# Mutating a minibinder against a carboxyltransferase domain-containing protein

The target was a carboxyltransferase domain-containing protein from a Gammaproteobacteria bacterium, possibly a single domain of the full protein. Its binding site consisted mostly of loops rich in aromatic residues, glycine and proline, with a few strand residues alongside.

Target sequence: MESKTKTLLRVPVYYSDEFGLDIEQITKTKSLTSEELINLHSNIEYEVKMIGFNPGFAYLGDLDKKLRIPRLSKPRINLLPGSVGIAENRTGIYPFGGPGGWNILGRTPLKLFDDNKENPFLIKQDMRVKFDPITKKEFESFN

Starting binder, 88 residues: MLSKLEILKKWLKMLKEDGMKATKETVGPIVIKNGKYYLVDFETGAFTELTEKELKELKELFKELDFDFEDAVRDYDEDDDDIGDFFP

The two are predicted to dock like this:
């Protein structure tokens, strides 16, 4: 009988006000520094709780209790692909651009959907996910 | 570039491959309103009515994958214009 372990996917994230549209609001509301917010979000290996609703959108959990906040009351219309967000006890990454109601902390340069691949969806049910903070330069030079 | 329907079809095949089910939780873009089926564009939120050919192909794929099409179809509330109901 073959023993299997879950694959760990490391997701680089540029946490900045440029793409992390809600960092300032969250830090003010939660009385956190940006560094504390990033550490609380990135220092956990998350489990994939469910993938779906929109194709390839993985619901990762559980967030640190300090980061738990409701969805935006009015969703944004034009999120960028790779936007990394939080809502309630979940974190996740938008595979496509477009509308979304999660609070946005940053952006990954990884492609969550890539139609040039045989299996175009990066995140699978049997994975764990860890977010690795990266610099602006690292984000811009990511292959 | 793949159409949104083609991306949805690839998503359904991935669900089957991974041992998951097609449900309203795993498949959000298929909506019924007044007896007609729509695809919600997961990049714009636009509703586009599925043609009879597209609907037939989609239902055939569900059957091929041993999924129940109606388990993945959401009712559209005529008074609910909240785009957030169709996106995370």
């Amino acid at each position: 009988m073959e023993s299997k372990t879950k694959t760990l996917l490391r997701v680089p994230v540029y946490y900045s006000d440029e793409f992390g549209l809600d960092i300032e609001q969250i830090t003010k509301t939660k009385s956190l520094t940006s560094e504390e917010l990033i550490n609380l979000h990135s220092n956990i290996e998350y489990e994939v709780k469910m993938i779906g609703f929109n194709p390839g959108f993985a619901y990762l959990g559980d967030l640190d209790k300090k980061l738990r906040i409701p969805r935006l009351s009015k969703p944004r219309i034009n999120l960028l692909p790779g936007s990394v967000g939080i809502a309630e006890n979940r974190t996740g990454i938008y595979p496509f651009g477009g509308p979304g109601g999660w609070n946005i902390l940053g952006r990954t340069p990884l492609k969550l959907f890539d139609d040039n691949k045989e299996n175009p969806f990066l995140i699978k049910q049997d994975m764990r996910v860890k977010f690795d903070p990266i610099t602006k330069k690292e984000f811009e030079s990511f292959n | 570039m793949l159409s949104k329907l083609e991306i949805l079809k690839k998503w359904l095949k991935m669900l089957k491959e991974d041992g998951m089910k097609a449900t309203k939780e795993t498949v959000g873009p298929i909506v019924i309103k007044n007896g007609k089926y729509y695809l919600v564009d997961f990049e714009t939120g636009a509703f586009t009515e599925l043609t009879e050919k597209e609907l037939k192909e989609l239902k055939e794929l569900f059957k091929e994958l041993d999924f129940d099409f109606e388990d993945a179809v959401r009712d559209y509330d005529e008074d609910d214009d909240d785009i957030g109901d169709f996106f995370p």

All structures and binding outcomes here were computed, and none was measured. In each trial, a script mutated the best binder so far, called the incumbent.

## The first helix and the binder loops

Trial 1 modeled D18R, K24Y, V27L and F86M, which together appeared to impair binding severely. Binder D18, in the first helix, had grazed target K124 and Q125, while the other three, all loop residues, lay at the edge of target F53. The variant could not be placed reliably, and such marginal contacts did not explain why. The starting design remained the incumbent.

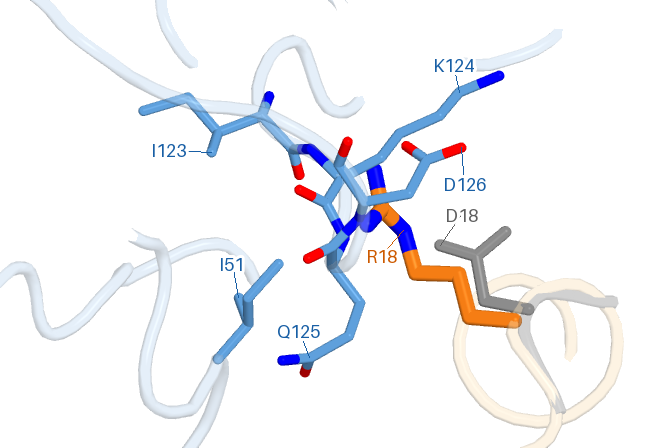
D18R near target K124 and Q125, with the variant overlaid on the earlier pose, the old side chain gray, the new one orange and target residues blue. Here and below, any dashes link polar atoms that lie close in one sampled model; the text counts only contacts that most of the models share.

Trial 2 paired E43W with I83T, probably binding far more loosely than the incumbent. Tryptophan rested against target F96 and G97 just as glutamate had, reaching no new partner, while the smaller, polar threonine gave up isoleucine's contact with target P99. Binder F42 also lost target N54. Both loop mutations were discarded.

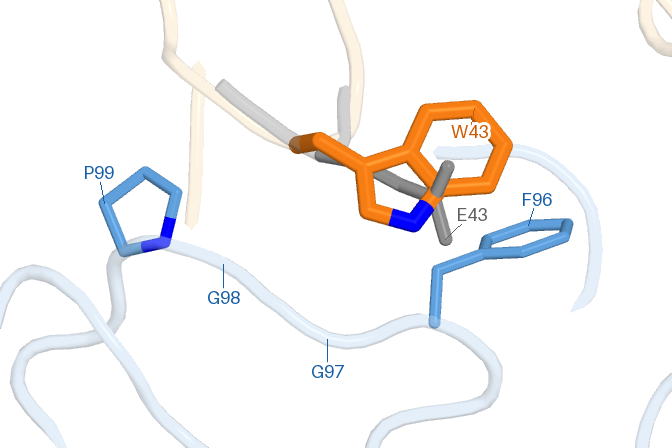
E43W beside target F96, G97, G98 and P99.

With E43Y and F86N in trial 3, the binder was predicted to bind much more loosely and was dropped. Tyrosine kept the contacts with target F96 and G97, and N86 met target F53 and hydrogen-bonded through its backbone to target Y59. However, binder I7, W11 and M20 lost target F121, G52 and I51, respectively, suggesting that gains in the tail came with a poorer fit around the helix.

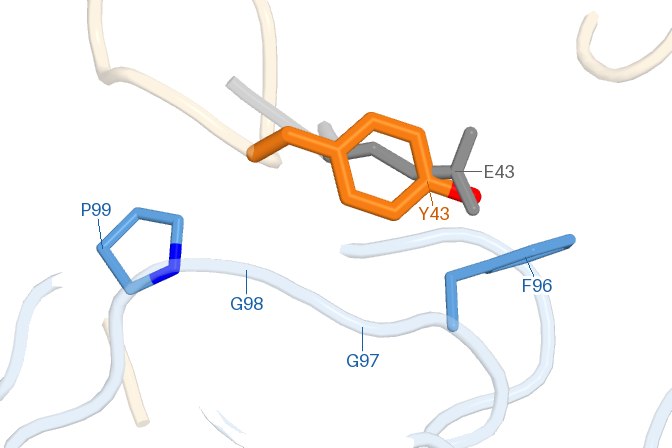
E43Y beside target F96, G97, G98 and P99.

In trial 4, W11Y with E43D gave weaker predicted binding than the incumbent and was not kept. Binder W11 had spread from the helix across target I51, G52, P55, G56 and F121; the smaller tyrosine missed both glycines. D43 formed hydrogen bonds with the backbone of target G97 and G98, but these may not have repaid the lost coverage.

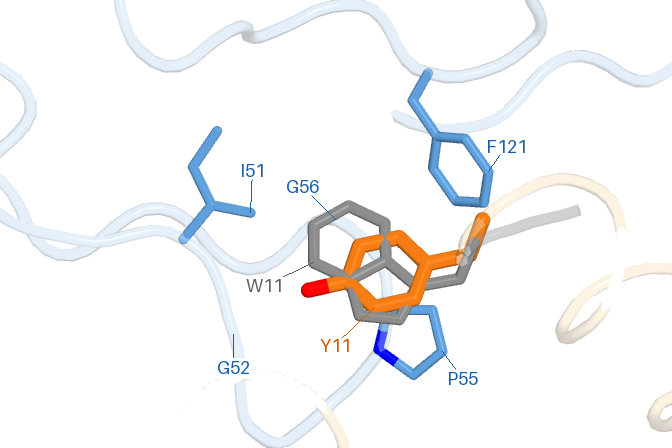
W11Y among target I51, G52, P55, G56 and F121.

Trial 5 modeled P29A, F42L, G84A and F86Y, which appeared to weaken binding greatly, leaving no trustworthy complex. Of these loop residues, only F42 had been in firm contact, with target N54, P55 and F96. Removing its ring or freeing the backbone at P29 could have hurt, but the causes were inseparable, and none of the mutations was retained.

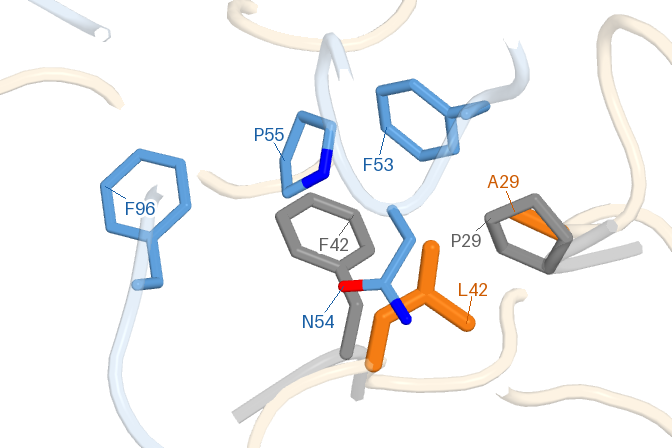
F42L and P29A near target F53, N54, P55 and F96.

Trial 6 combined I7P, P29M, I83T and F87M, probably binding far more loosely, and was also rejected. No dependable pose emerged. Binder I7 had sat against target F96, F113 and F121, and I83 and F87 against target P99. Proline lacks the amide hydrogen that a helix uses, making I7P a plausible, though unisolated, cause.

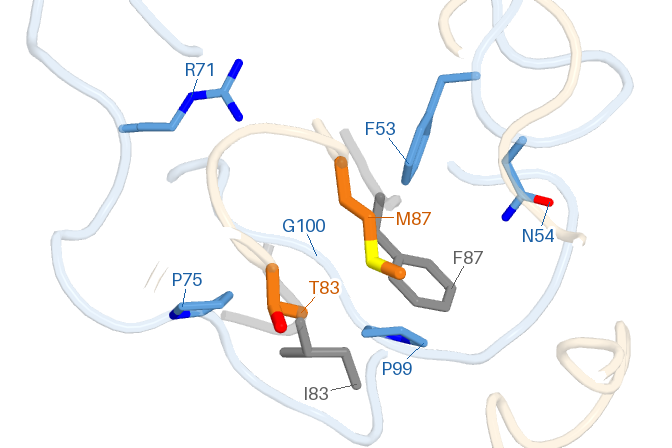
F87M and I83T near target F53, R71, P75 and P99.

## The C-terminal tail and the aromatic patch

With F86M and F87Y in trial 7, the binder was expected to bind about as before. M86 settled against target F53, and Y87 kept target P99 while adding F53 and a backbone hydrogen bond to target R71. The extra contacts brought no evident benefit, and the incumbent stood.

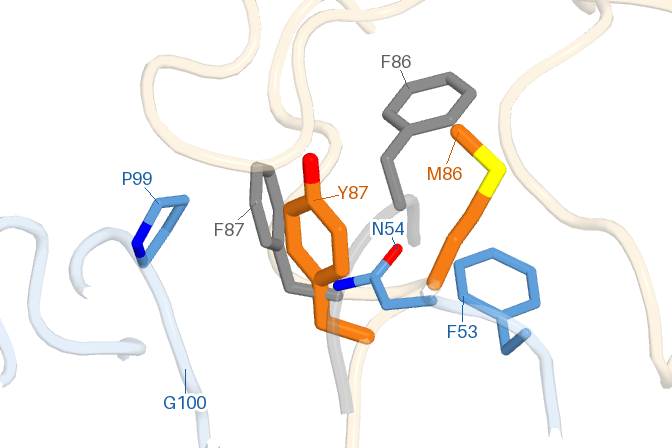
F87Y and F86M near target F53, N54, P99 and G100.

In trial 8, F87D with P88K was computed to be weaker than the incumbent and was set aside. The terminal P88 had nestled among target N54, F57, Y94 and W102, with its backbone hydrogen-bonded to target R71, Y94 and G101. Lysine only brushed target Y59 and R71. D87 took over much of the polar network and formed a salt bridge with R71, but apparently could not replace a compact ring among aromatic side chains.

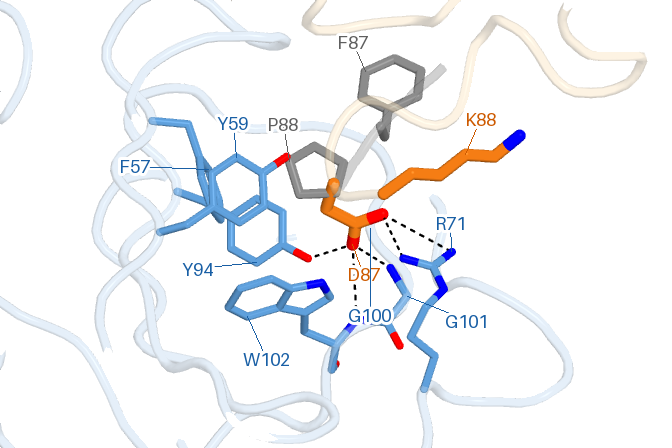
P88K and F87D near target F57, R71, Y94, G101 and W102.

Trial 9 modeled L2M, P29T, F42Y and D82N, which appeared to leave binding essentially unaffected and were not carried forward. Y42 preserved the contacts with target N54, P55 and F96, consistent with either aromatic ring serving there. Near the N-terminus, M2 added target F113 to D115, while T29 stayed peripheral and N82 found no stable partner.

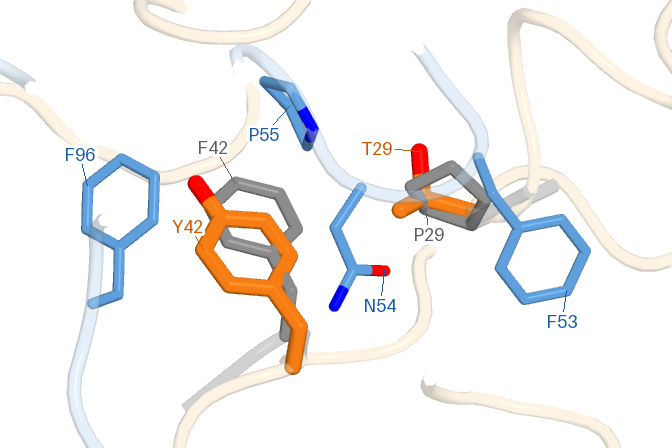
F42Y and P29T near target F53, N54, P55 and F96.

Trial 10 introduced I7Y and G84Q, probably binding far more loosely than the incumbent, which stayed. The complex could not be modeled with confidence. Tyrosine may have been too bulky for isoleucine's place among target F96, F113 and F121, although glutamine, replacing a glycine that skimmed target R71 and P75, could also have contributed.

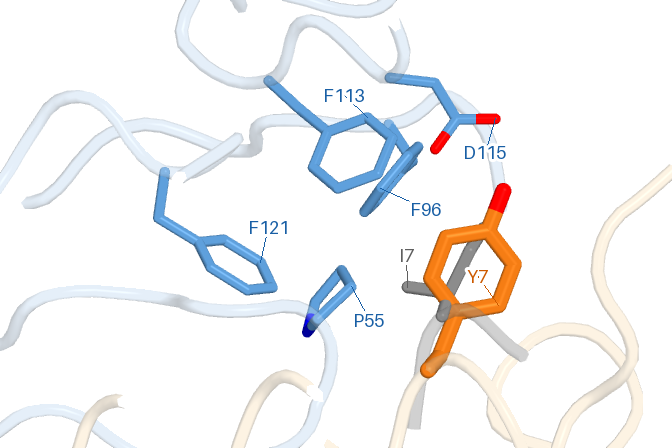
I7Y near target P55, F96, F113 and F121.

With D18Q, M20I, G84L and F87Y in trial 11, the binder was predicted to bind more tightly and became the incumbent. L84 reached target P75, I77 and P99, a nonpolar surface that glycine had no side chain to cover. Q18 turned a glancing approach into contact with target K124 and a hydrogen bond to the backbone of Q125. I20 retained target I51 and Q125, and Y87 kept P99 while bonding through its backbone to R71. Since F87Y had featured in a neutral pair, L84 and Q18 seemed the likelier contributors, though neither was tested alone.

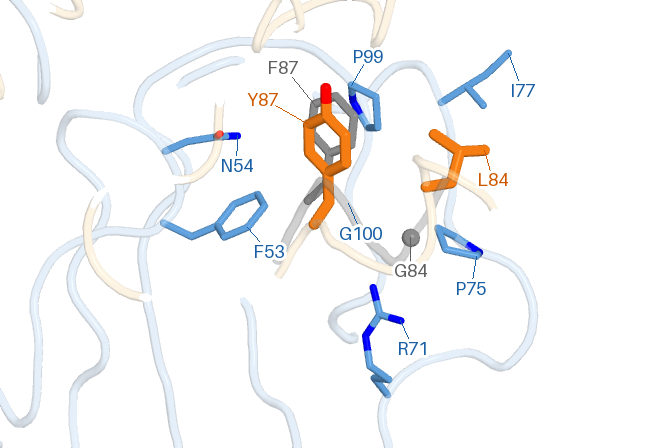
F87Y and G84L near target R71, P75, I77 and P99.

## The helix face and the chain termini

In trial 12, L2H with W11N was far weaker than the incumbent by prediction and was discarded. No credible pose was found. L2 had touched target D115, whereas W11 had covered the surface from target I51 to G56 as well as F121. A small polar amide probably could not stand in for that broad ring.

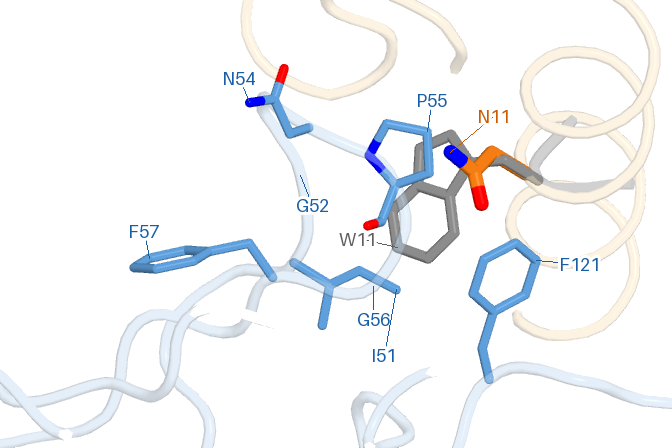
W11N, overlaid on the earlier pose, near target I51, G52, P55, G56 and F121.

Trial 13 modeled L2T, I20D, E25L and P88W, which appeared to impair binding severely and were rejected. T2 hydrogen-bonded to target D115, but the charged D20 lost target I51, and L25 kept target M50 while losing the backbone pairing with F53. W88 still met target Y59 and W102, yet gave up F53, F57 and the hydrogen bonds to R71, Y94 and G101, suggesting a poor fit for so large a ring.

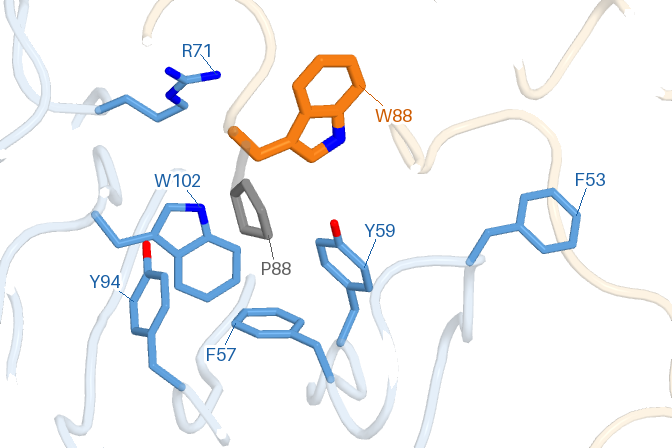
P88W among target F53, F57, Y59, R71, Y94 and W102.

Trial 14 brought together M1R, W11D, G28L and F86L, probably binding far more loosely; no reliable complex resulted, and the incumbent held. M1 had been peripheral, and F86 had leaned on target F53. Aspartate put a charge where W11 had covered nonpolar surface, and leucine may have crowded the backbone hydrogen bond between binder G28 and target F53.

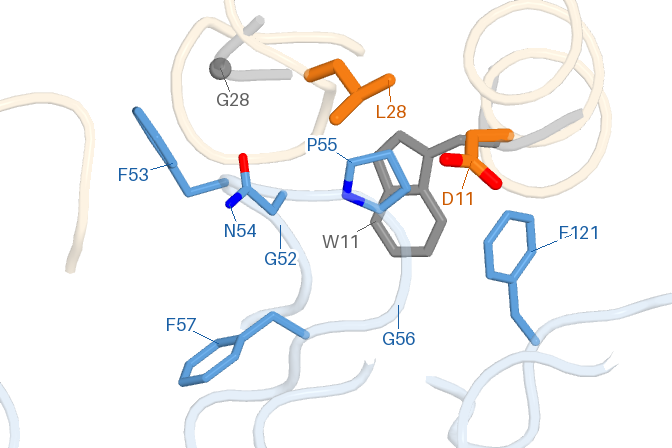
W11D and G28L, overlaid on the earlier pose, near target G52, F53, P55 and F121.

With M14Y, Q18N, E43H and P88H in trial 15, the binder was expected to bind much more loosely and was not kept. Y14 traded target I51 for K124, the shorter N18 lost target K124 and Q125, and H43 only grazed the target loop around F96. H88 retained several of proline's partners but lost F57 and the hydrogen bond to R71. Binder L15 and I20 also left target I51, so the damage may have been widely shared.

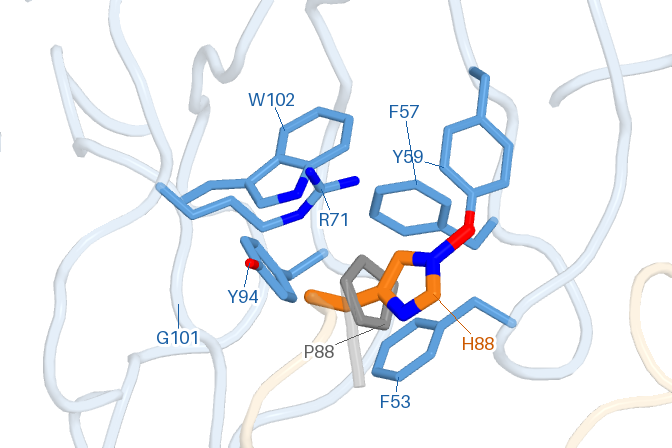
P88H among target F53, F57, Y59, R71, Y94 and W102.

In trial 16, M1G with M14S gave stronger predicted binding and became the new incumbent. G1, like methionine, scarcely reached target D115. In the helix, S14 kept target F121 but relinquished I51. The contacts did not explain the gain; a smaller residue may have eased the helix's seating, but M1G could also have been responsible.

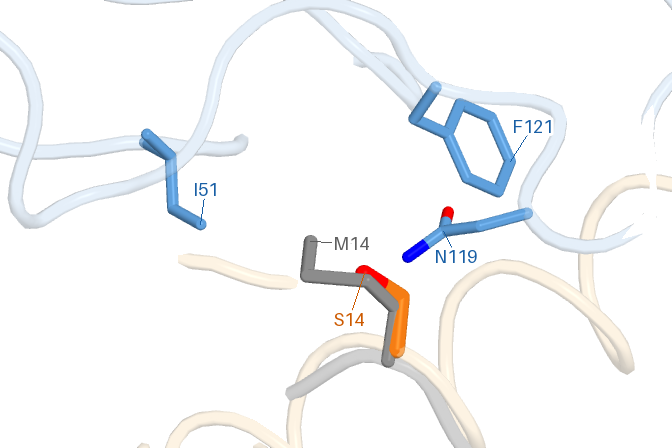
M14S near target I51, N119 and F121.

Trial 17 modeled K10L and D81N, which appeared to leave binding about the same and were not adopted. Leucine in the helix kept target F121 and exchanged P120 for F113, perhaps an even trade of nonpolar contacts. Binder position 81 had no lasting target contact in either form.

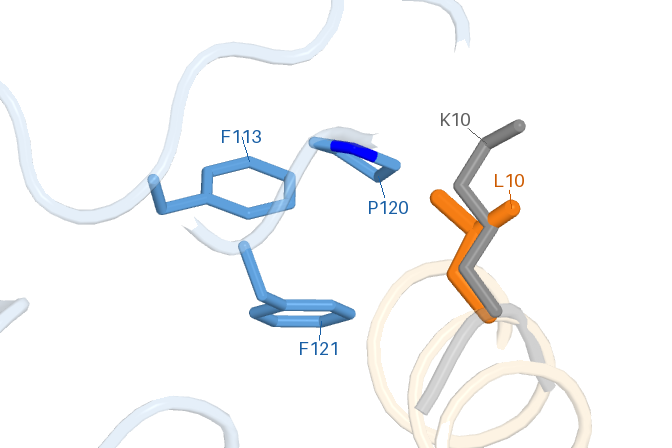
K10L near target F113, P120 and F121.

## The final interface

The best design came from trial 16 and carried M1G, M14S, D18Q, M20I, G84L and F87Y. It had a confidently modeled interface and was predicted to bind better than the starting design.

Final binder: GLSKLEILKKWLKSLKEQGIKATKETVGPIVIKNGKYYLVDFETGAFTELTEKELKELKELFKELDFDFEDAVRDYDEDDDDILDFYP

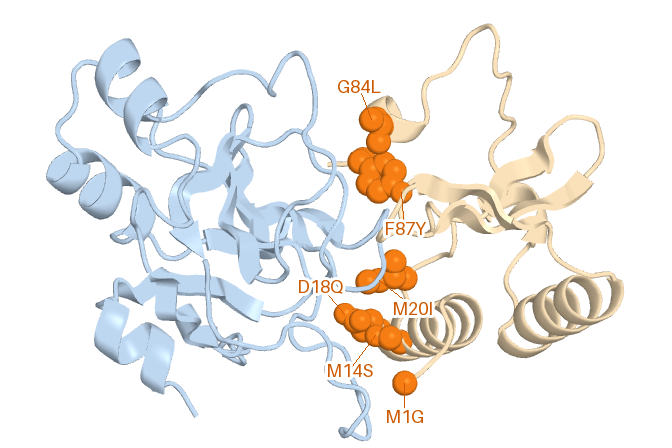
The final complex, with the target pale blue, the binder pale orange and side chains that differ from the start shown as orange spheres.

Because mutations always came in groups, the preferences at individual positions remain inferences. On the binder's helix, the predictions favored a branched aliphatic residue at 7 against target F96, F113 and F121, and tryptophan at 11 across target I51, G52, P55 and G56. They also favored a small residue at 14, glutamine at 18 reaching the backbone of target Q125, and a nonpolar residue at 20 against target I51.

In the binder's loops, the favored designs kept backbone hydrogen bonds from E25 and G28 to target F53, an aromatic ring at 42 over target P55 and F96, and glutamate at 43. In the tail, they had leucine at 84 against target P75 and P99, an aromatic residue at 87, and a terminal proline among target F57, Y59 and W102, its backbone bonded to R71, Y94 and G101.

The predictions disfavored variants that shrank W11, placed proline or tyrosine at 7, put charge at 20, or replaced E43 or P88. Additional hydrogen bonds and salt bridges did not rescue variants that gave up the close nonpolar fit.